# Side-chain preferences of a minibinder for a bacterial nuclease

The target is a nuclease from Pseudomonadota, possibly a single domain of it: MPLLSRLAISLLTAASLFPPQAAIAETLLGRIVSITDGDTVTVLDPTNQQHKIRLMGIDAPEKAQPFGSRSQQNLGALLFGRDVAVEWNKRDRYGRIVGKIMVAAQGCNDPQCPKDVDSGLEQIKIGLAWWYQQYAREQTPTDRASYEQAEFMAKTQRLGLWADRNSIPPWQWRREK

The starting design is a 66-residue minibinder: DSRKRLLRQVEKLSKKYGSKLTDGELALFRKFYEASGNSDFTDLEKELMFKSIIDNIDDDDDDDEE

This is the structural model for those sequences.
């Protein structure tokens, strides 16, 4: 009966299965066409619009700072020229999308490959960015926990930045230059 | 034709900047060079990738005060 199918569709599909989680995160699809440094990139979307993306929850060394070139190099290896999904919910005061950039695992070339590699988390795991605790409230609780654990492990293993006893975080570097 | 123009520009810049490139910039040039021979990339994508590397060579660090 058309009335029953209309009511069932309205009750089952419209309101109850997907709460406003879409307002928490939106997805931008595109290809990385620029690596500015270890936490900032540009995505070209399918309509040929450029979007500058600041990676959420990390702060990478500045380009002139120790490990800045390595941080940029690793982000380039992860992302440059690759198709990505950007999960985001805000722009900063400079107009950049603040988001989490997801990419497929290296070597997975099937169009069906899930984009399940968190590029910002990867920078932290190998000691090429700090977890940016000052802005951690912008992250989901799950991502905060993952980023905290990854930074602790990188410190404990003395990876990248953590091999240098005197490494200065980028927010301090920017003030002391 | 546009690919040939991009390859000539890359060759000139590699000669001009080769001794001043950081490891990060050099790695980006290598990825761009691979992309420039790949039909999966549009001419716009190649041009933007190339331009972004050039702009990055002379760029000073920006403060990122989020």
């Amino acid at each position: 009966m058309p009335l029953l199918s209309r009511l069932a569709i309205s009750l089952l599909t419209a309101a109850s299965l997907f709460p406003p989680q879409a307002a928490i995160a939106e997805t931008l699809l595109g290809r990385i066409v620029s690596i500015t440094d270890g936490d900032t990139v540009t995505v070209l979307d399918p309509t040929n619009q450029q979007h500058k993306i600041r990676l959420m929850g990390i702060d990478a060394p500045e380009k002139a700072q120790p490990f800045g070139s390595r941080s940029q190099q690793n982000l380039g290896a992860l992302l440059f020229g690759r198709d990505v999904a950007v999960e985001w919910n805000k722009r900063d005061r400079y107009g950049r999308i603040v988001g989490k950039i997801m990419v497929a695992a290296q070597g997975c070339n099937d169009p069906q490959c899930p984009k399940d590699v968190d590029s910002g988390l990867e920078q932290i795991k190998i000691g090429l960015a700090w977890w940016y605790q000052q802005y951690a409230r912008e992250q989901t609780p799950t991502d905060r926990a993952s980023y905290e654990q990854a930074e602790f492990m990188a410190k404990t293993q003395r990876l990248g930045l953590w091999a240098d006893r005197n490494s200065i975080p980028p927010w301090q570097w920017r003030r002391e230059k | 034709d546009s690919r040939k123009r991009l390859l000539r520009q890359v060759e000139k810049l590699s000669k001009k900047y080769g001794s001043k490139l950081t490891d990060g910039e050099l790695a980006l040039f290598r990825k761009f060079y691979e992309a420039s021979g790949n039909s999966d990339f549009t001419d716009l994508e190649k041009e933007l990738m190339f331009k972004s590397i050039i702009d990055n060579i002379d760029d000073d660090d920006d403060d990122d005060e989020e």

The site combines a hydrophobic patch, formed by target V33, I35, L44 and F80, with polar residues such as target R31, K63 and Q72. The binder covers it with helices 2 and 3, while its acidic tail reaches toward target R54, R96 and R174. All structures and effects described here come from a model's prediction and assessment of the interface, not from measurement.

Each mutant is made from the running best and compared with it. Residues belong to the binder unless marked as the target's.

## 1. F32Y + M49K + D61T + E66N

By the model, this mutant is far less likely to bind than the starting design. M49 on helix 3 originally rests against target V33, F80 and G81, where lysine would bring a charge into nonpolar surroundings. That is a plausible cause, but no reliable pose emerges, and the changes to helix 2 and the tail may contribute.

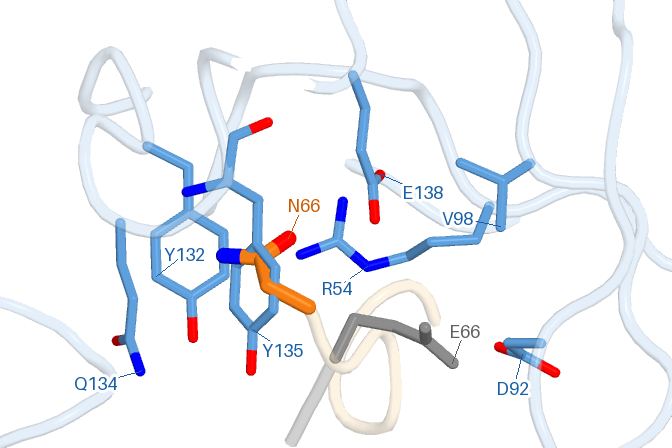
E66N is overlaid on the earlier pose near target R54, D92 and Y135, with the old side chain gray, the new one orange and target residues blue. Here and below, any dashes link polar atoms that lie close in one sampled model; the text follows the consensus of the predictions, so the two can differ.

## 2. E25Q + A27Y + I53R + N56D

The model rates binding as much less likely and cannot place the binder with confidence. Before mutation, I53 on helix 3 contacts target F80, and N56 hydrogen-bonds to target K63, Q72 and the backbone of target T36. Arginine probably suits the hydrophobic patch poorly, and aspartate lacks asparagine's side-chain hydrogen-bond donor.

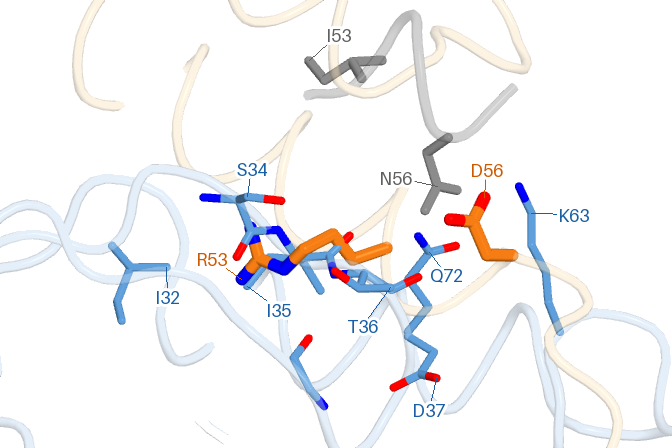
N56D + I53R are overlaid on the earlier pose beside target I35, T36, K63 and Q72.

## 3. D23A + M49W + D61L + E66Q

The predicted likelihood of binding falls sharply, and the pose is uncertain. Tryptophan keeps position 49 hydrophobic, but its rigid rings may not fit where flexible methionine lies against target V33 and F80. Moving acidic D61 and E66 to neutral residues removes like charges near target E62 and D92, yet does not rescue the combination.

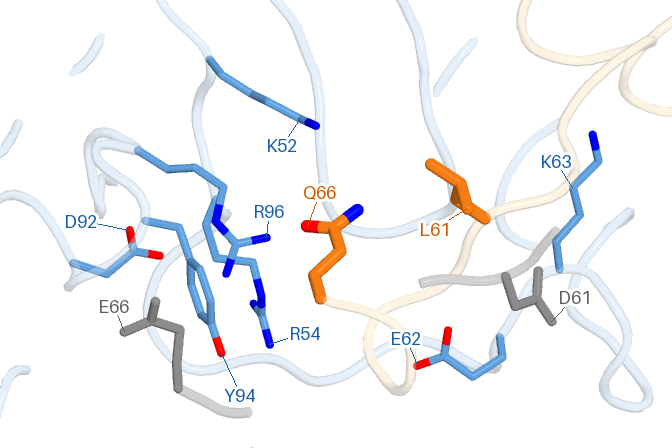
E66Q + D61L appear on the earlier pose with target E62, K63, D92 and R96.

## 4. E25Y + M49Q + N56L + D62N

This combination is far less likely to bind, according to the model. It removes the acid that pairs with target K63, makes position 49 polar, and replaces the hydrogen-bonding amide of N56 with hydrocarbon. Helix 3 thus seems mismatched to both kinds of target surface, although there is no dependable structure to confirm this.

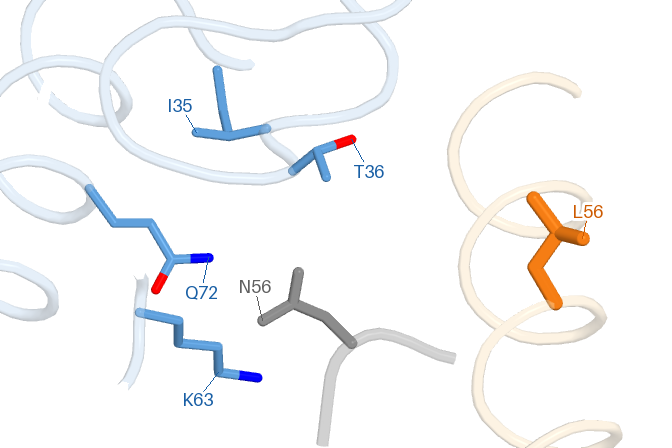
N56L is set on the earlier pose among target I35, T36, K63 and Q72.

## 5. G24K + L28M + D59P + E66Q

Binding becomes less likely in the model. On helix 2, G24 originally makes a backbone hydrogen bond to target S69, and L28 lies against target I35 and F80. The binder shifts, and none of the new residues holds a lasting contact. F32 settles onto target G76 and F80, apparently without making up for the losses.

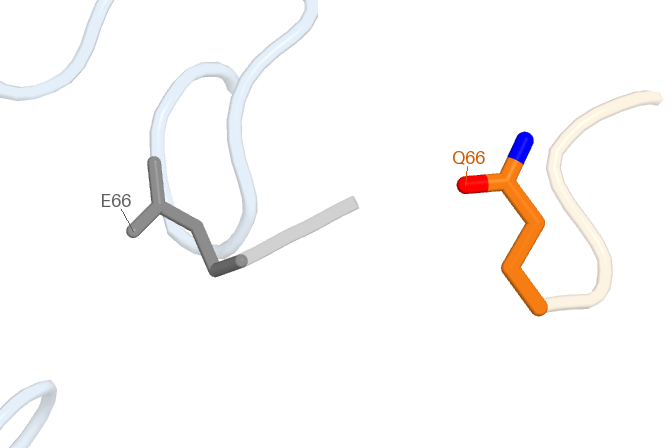
E66Q is shown with the old binder overlaid on the new pose, with no target residue near enough to draw.

## 6. K31G + E45L + E65K + E66K

The model finds this mutant much less likely to bind and offers no trustworthy pose. E45L removes the salt bridge from helix 3 to target R31. K31G deletes a side chain lying across target G76, A77 and F80, and glycine may also loosen helix 2. Neither effect can be separated from the charge reversals in the tail.

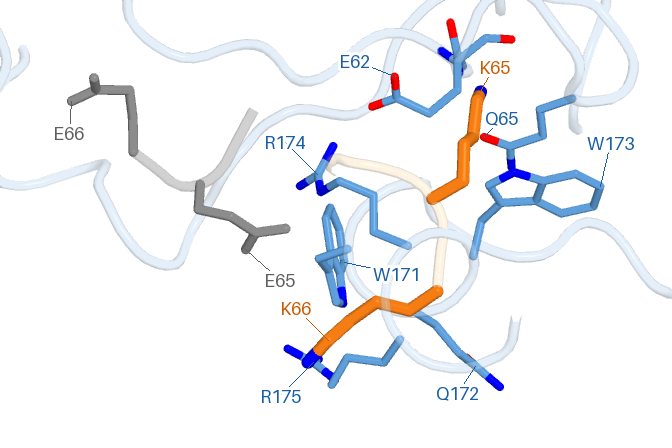
E65K + E66K are overlaid on the earlier pose near target E62, R174 and R175.

## 7. T22W + K31N + F41Q + D63L

Here binding is predicted to be far less likely. F41, in the loop before helix 3, originally leans on target R31 and G81, and glutamine probably cannot replace its broad aromatic face. The contacts of K31 with target F80 and of D63 with target R174 may also suffer, but the new arrangement is unresolved.

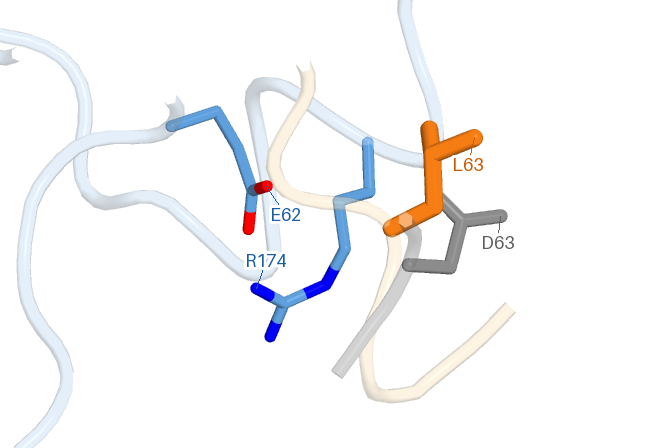
D63L appears on the earlier pose beside target E62 and R174.

## 8. K31V + N56W + D61K + E66A

The mutant is less likely to bind, by the model. W56 rests on target Q72 but loses the hydrogen bonds of asparagine, V31 retains only target F80, and the new tail residues make no stable contact. The binder shifts, and S52 gains hydrogen bonds to target S34 and I35, which seemingly do not offset the lost interactions.

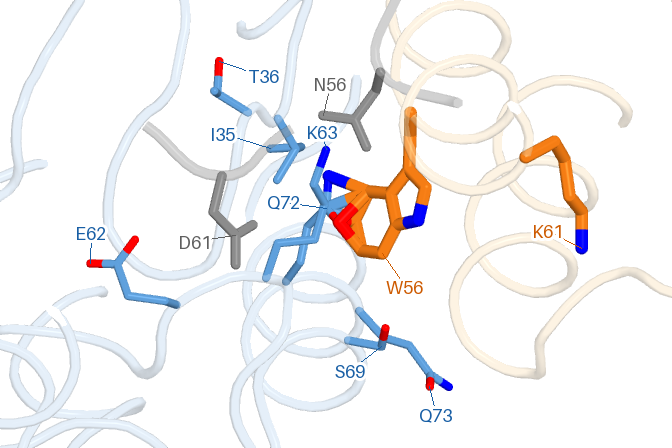
N56W + D61K are shown with target T36, E62, K63 and Q72.

## 9. L28V + F32Y + D40E + E45D

These chemically conservative mutations make predicted binding far less likely and leave the pose undetermined. Reach may be the problem: valine is shorter than the leucine that meets target I35 and F80, and aspartate is shorter than the glutamate that pairs with target R31. F32Y also adds a hydroxyl to a ring that grazes target F80.

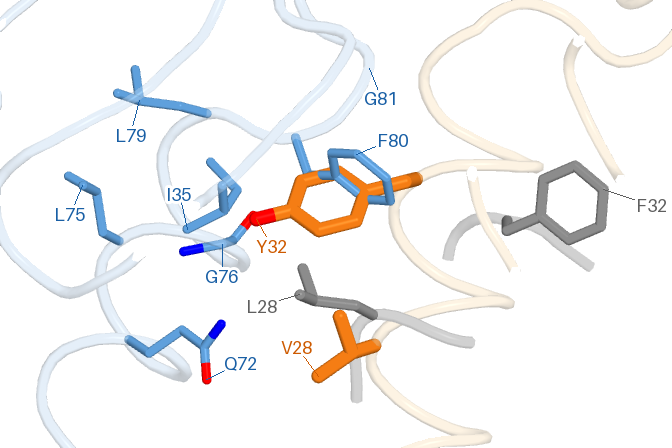
F32Y + L28V are set on the earlier pose near target I35, G76 and F80.

## 10. F41Q + M49E + I57E + D61W

The model judges binding much less likely, so the starting design remains the running best. Glutamate at 49 would face target V33 and F80 with a charge that is costly to bury, while F41Q removes the ring beside target R31. Without a reliable pose, both explanations remain inferences.

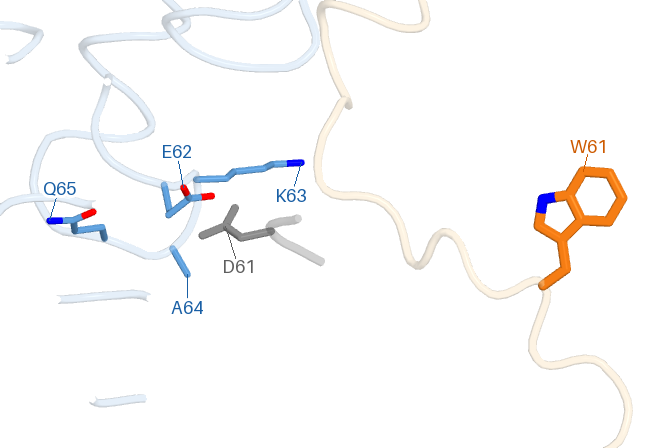
D61W is overlaid on the earlier pose beside target E62, K63, A64 and Q65.

## 11. E25R + I57F + D61E + E66Q

By the model, this mutant is more likely to bind, and it becomes the running best. I57, just beyond helix 3, only brushes target K63, whereas F57 lies against target I35, Q72 and Q73. The pose shifts: L28 leaves target I35 and F80, F29 meets target F80, and F32 reaches target Q73 and G76.

R25, E61 and Q66 make no persistent contact, so the salt bridge from E25 to target K63 is dispensable in this setting. The new aromatic packing plausibly explains the gain, though no single mutation can be credited.

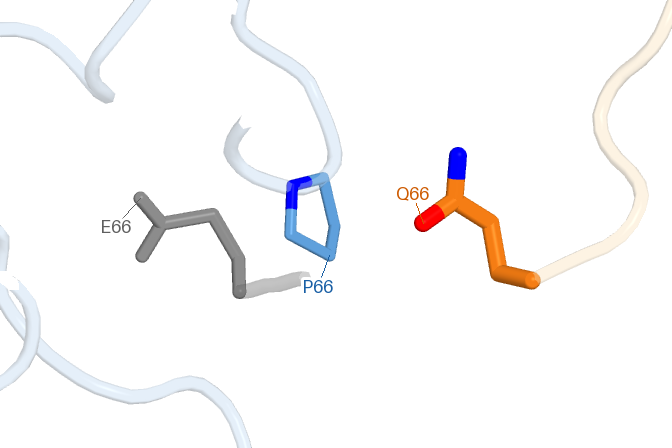
E66Q is shown near target P66, with the old binder overlaid on the new pose.

## 12. S19V + G24K + R30W

The modelled likelihood of binding rises, and all three mutations are carried forward. None of these positions, in helix 2 or the preceding loop, steadily touches the target before or after. E61 gains a contact with target S69, but the contacts do not clearly explain the improvement. G24K, also present in mutant 5, may be tolerated now because position 24 has already lost its hydrogen bond.

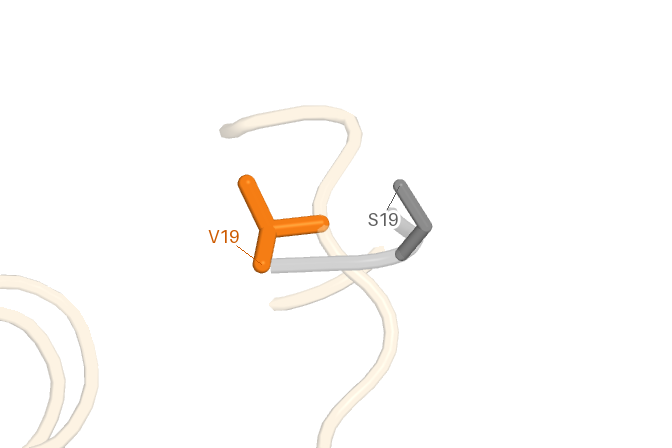
S19V is shown with the old binder on the new pose and no target residue within drawing distance.

## 13. F32E + F41M + E45A + E65Q

Relative to the running best, the model makes this mutant far less likely to bind. F32 now spans target Q73, G76, A77 and F80, a largely nonpolar surface that glutamate should suit poorly. F41M and E45A also remove a ring and a salt bridge at target R31. No credible pose is available to distinguish these losses.

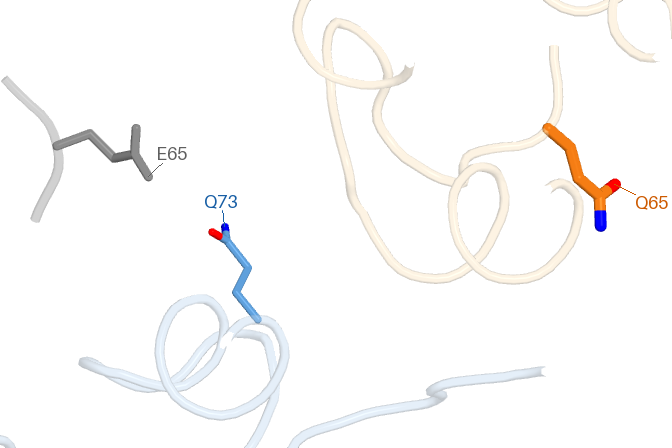
E65Q appears on the earlier pose near target Q73.

## 14. E34K + F41Y + K46Y + I54L

Binding is predicted to be more likely, and this mutant becomes the running best. Y41 keeps the ring contacts with target R31 and G81 and adds a hydrogen bond to the backbone of target G81. This is the most visible explanation, since positions 34, 46 and 54 have no steady target contact before or after. They could nevertheless help through the binder's own helices.

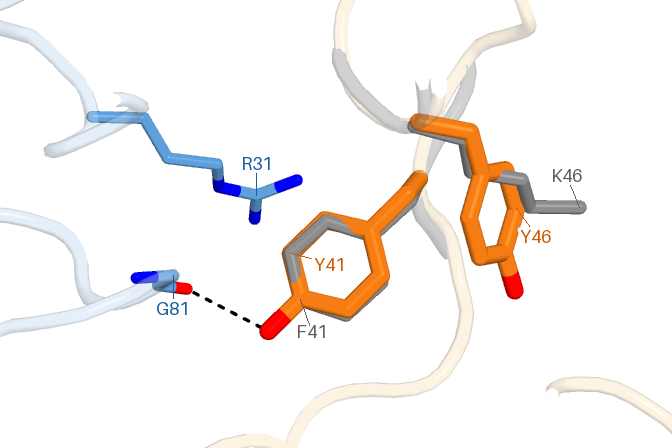
F41Y + K46Y are shown with target R31 and G81.

## 15. A35G + Y41H + D55N + F57V

In the model, this mutant is much less likely to bind. H41 preserves the packing and hydrogen bond of tyrosine, but V57 loses target I35, Q72 and Q73 and only skims target K63. As the binder shifts, S36 and N38 let go of target G81. Loss of the ring at 57 is a likely contributor, perhaps compounded by glycine in helix 2.

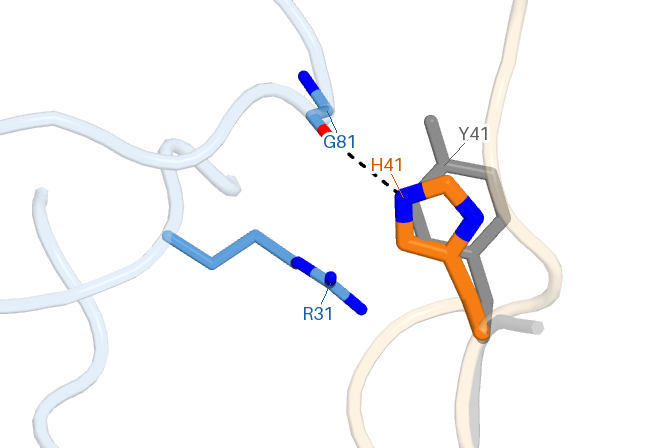
Y41H is shown beside target R31 and G81.

## 16. Y41K + L44M + E45R + E61S

The computed likelihood of binding drops steeply, with no well-defined pose. Y41 and E45 both engage target R31 in the running best, so lysine and arginine would replace ring packing and a salt bridge with probable repulsion. The other mutations may disturb contacts with target L44, N48 and S69.

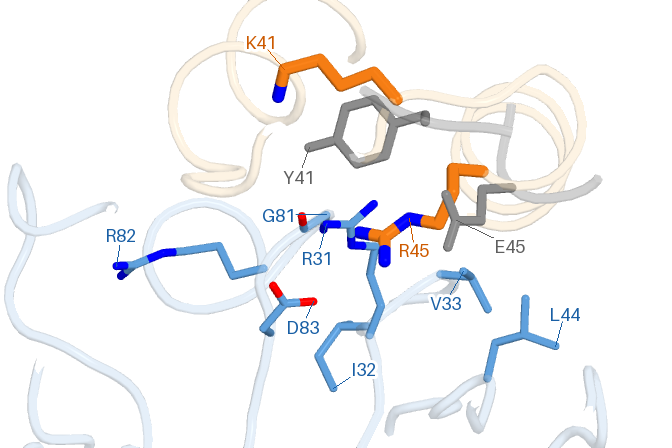
E45R + Y41K are overlaid on the earlier pose near target R31, V33 and G81.

## 17. L28A + D40E + L48F + E65D

The model considers this mutant far less likely to bind and cannot position it reliably. L48 on helix 3 fits against target V33, L44 and Q50, where phenylalanine may be too bulky. Alanine at 28 may fall short of target Q73, and lengthening D40 could distort its salt bridge with target R31.

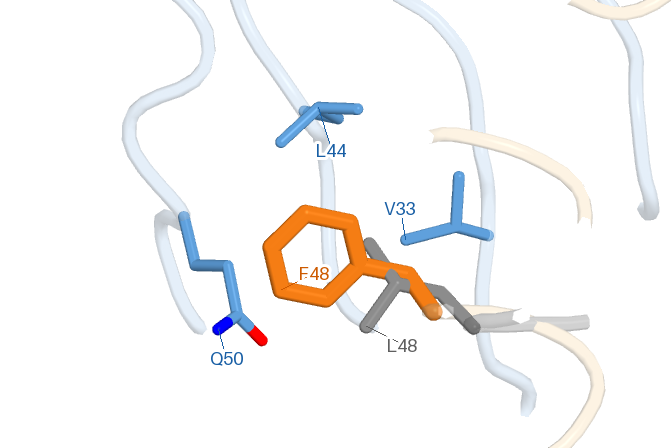
L48F is shown with target V33, L44 and Q50.

## 18. F32Y + Y41E + L48M + I53K

Predicted binding is much less likely, and the running best is unchanged. F32 and I53 both contact target F80, so a hydroxyl and a charge would make its surroundings more polar. Y41E removes the ring at target R31, and L48M reshapes the contact with target V33. The pose is uncertain, and any of these could contribute.

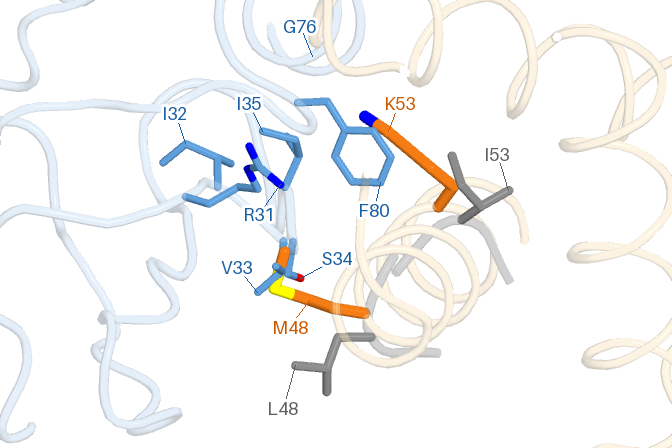
L48M + I53K are set on the earlier pose near target V33, I35 and F80.

## The final design and what the target favors

The best design is mutant 14, which includes the mutations of mutants 11 and 12 and is, by the model, far more likely to bind than the start. Its interface is confidently predicted, and its sequence is: DSRKRLLRQVEKLSKKYGVKLTDKRLALFWKFYKASGNSDYTDLEYELMFKSILDNFDDDEDDDEQ

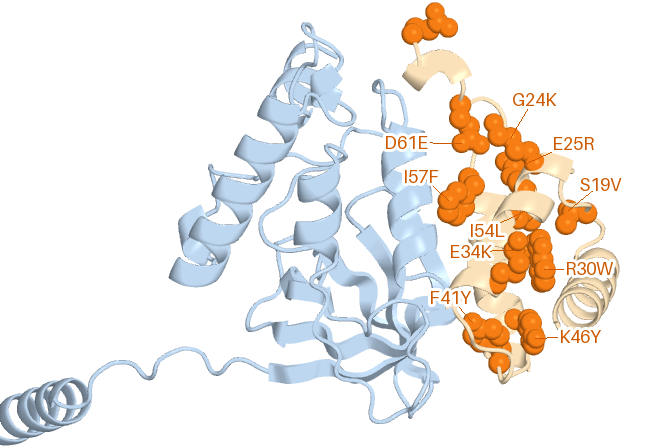
The final complex shows the target in pale blue and the binder in pale orange, with side chains that differ from the start as orange spheres.

Because mutations always occur in groups, preferences at single positions are inferred. The predictions favor hydrophobic cover over target V33, I35 and F80: phenylalanines at 29, 32 and 57, together with L48, M49 and I53. At target R31 and G81, they favor an aromatic residue at 41, with tyrosine adding a hydrogen bond to the backbone, flanked by the acids D40 and E45. Along target S34 and I35, the small polar side chains S52 and N56 supply hydrogen bonds.

The predictions disfavor combinations that put polar or charged groups at 32, 49 or 53, add bulk at 48 or 49, bring positive charge near target R31, or remove the amide at 56 or the ring at 57. The initial salt bridge to target K63 and the contacts at the tip of the tail appear expendable.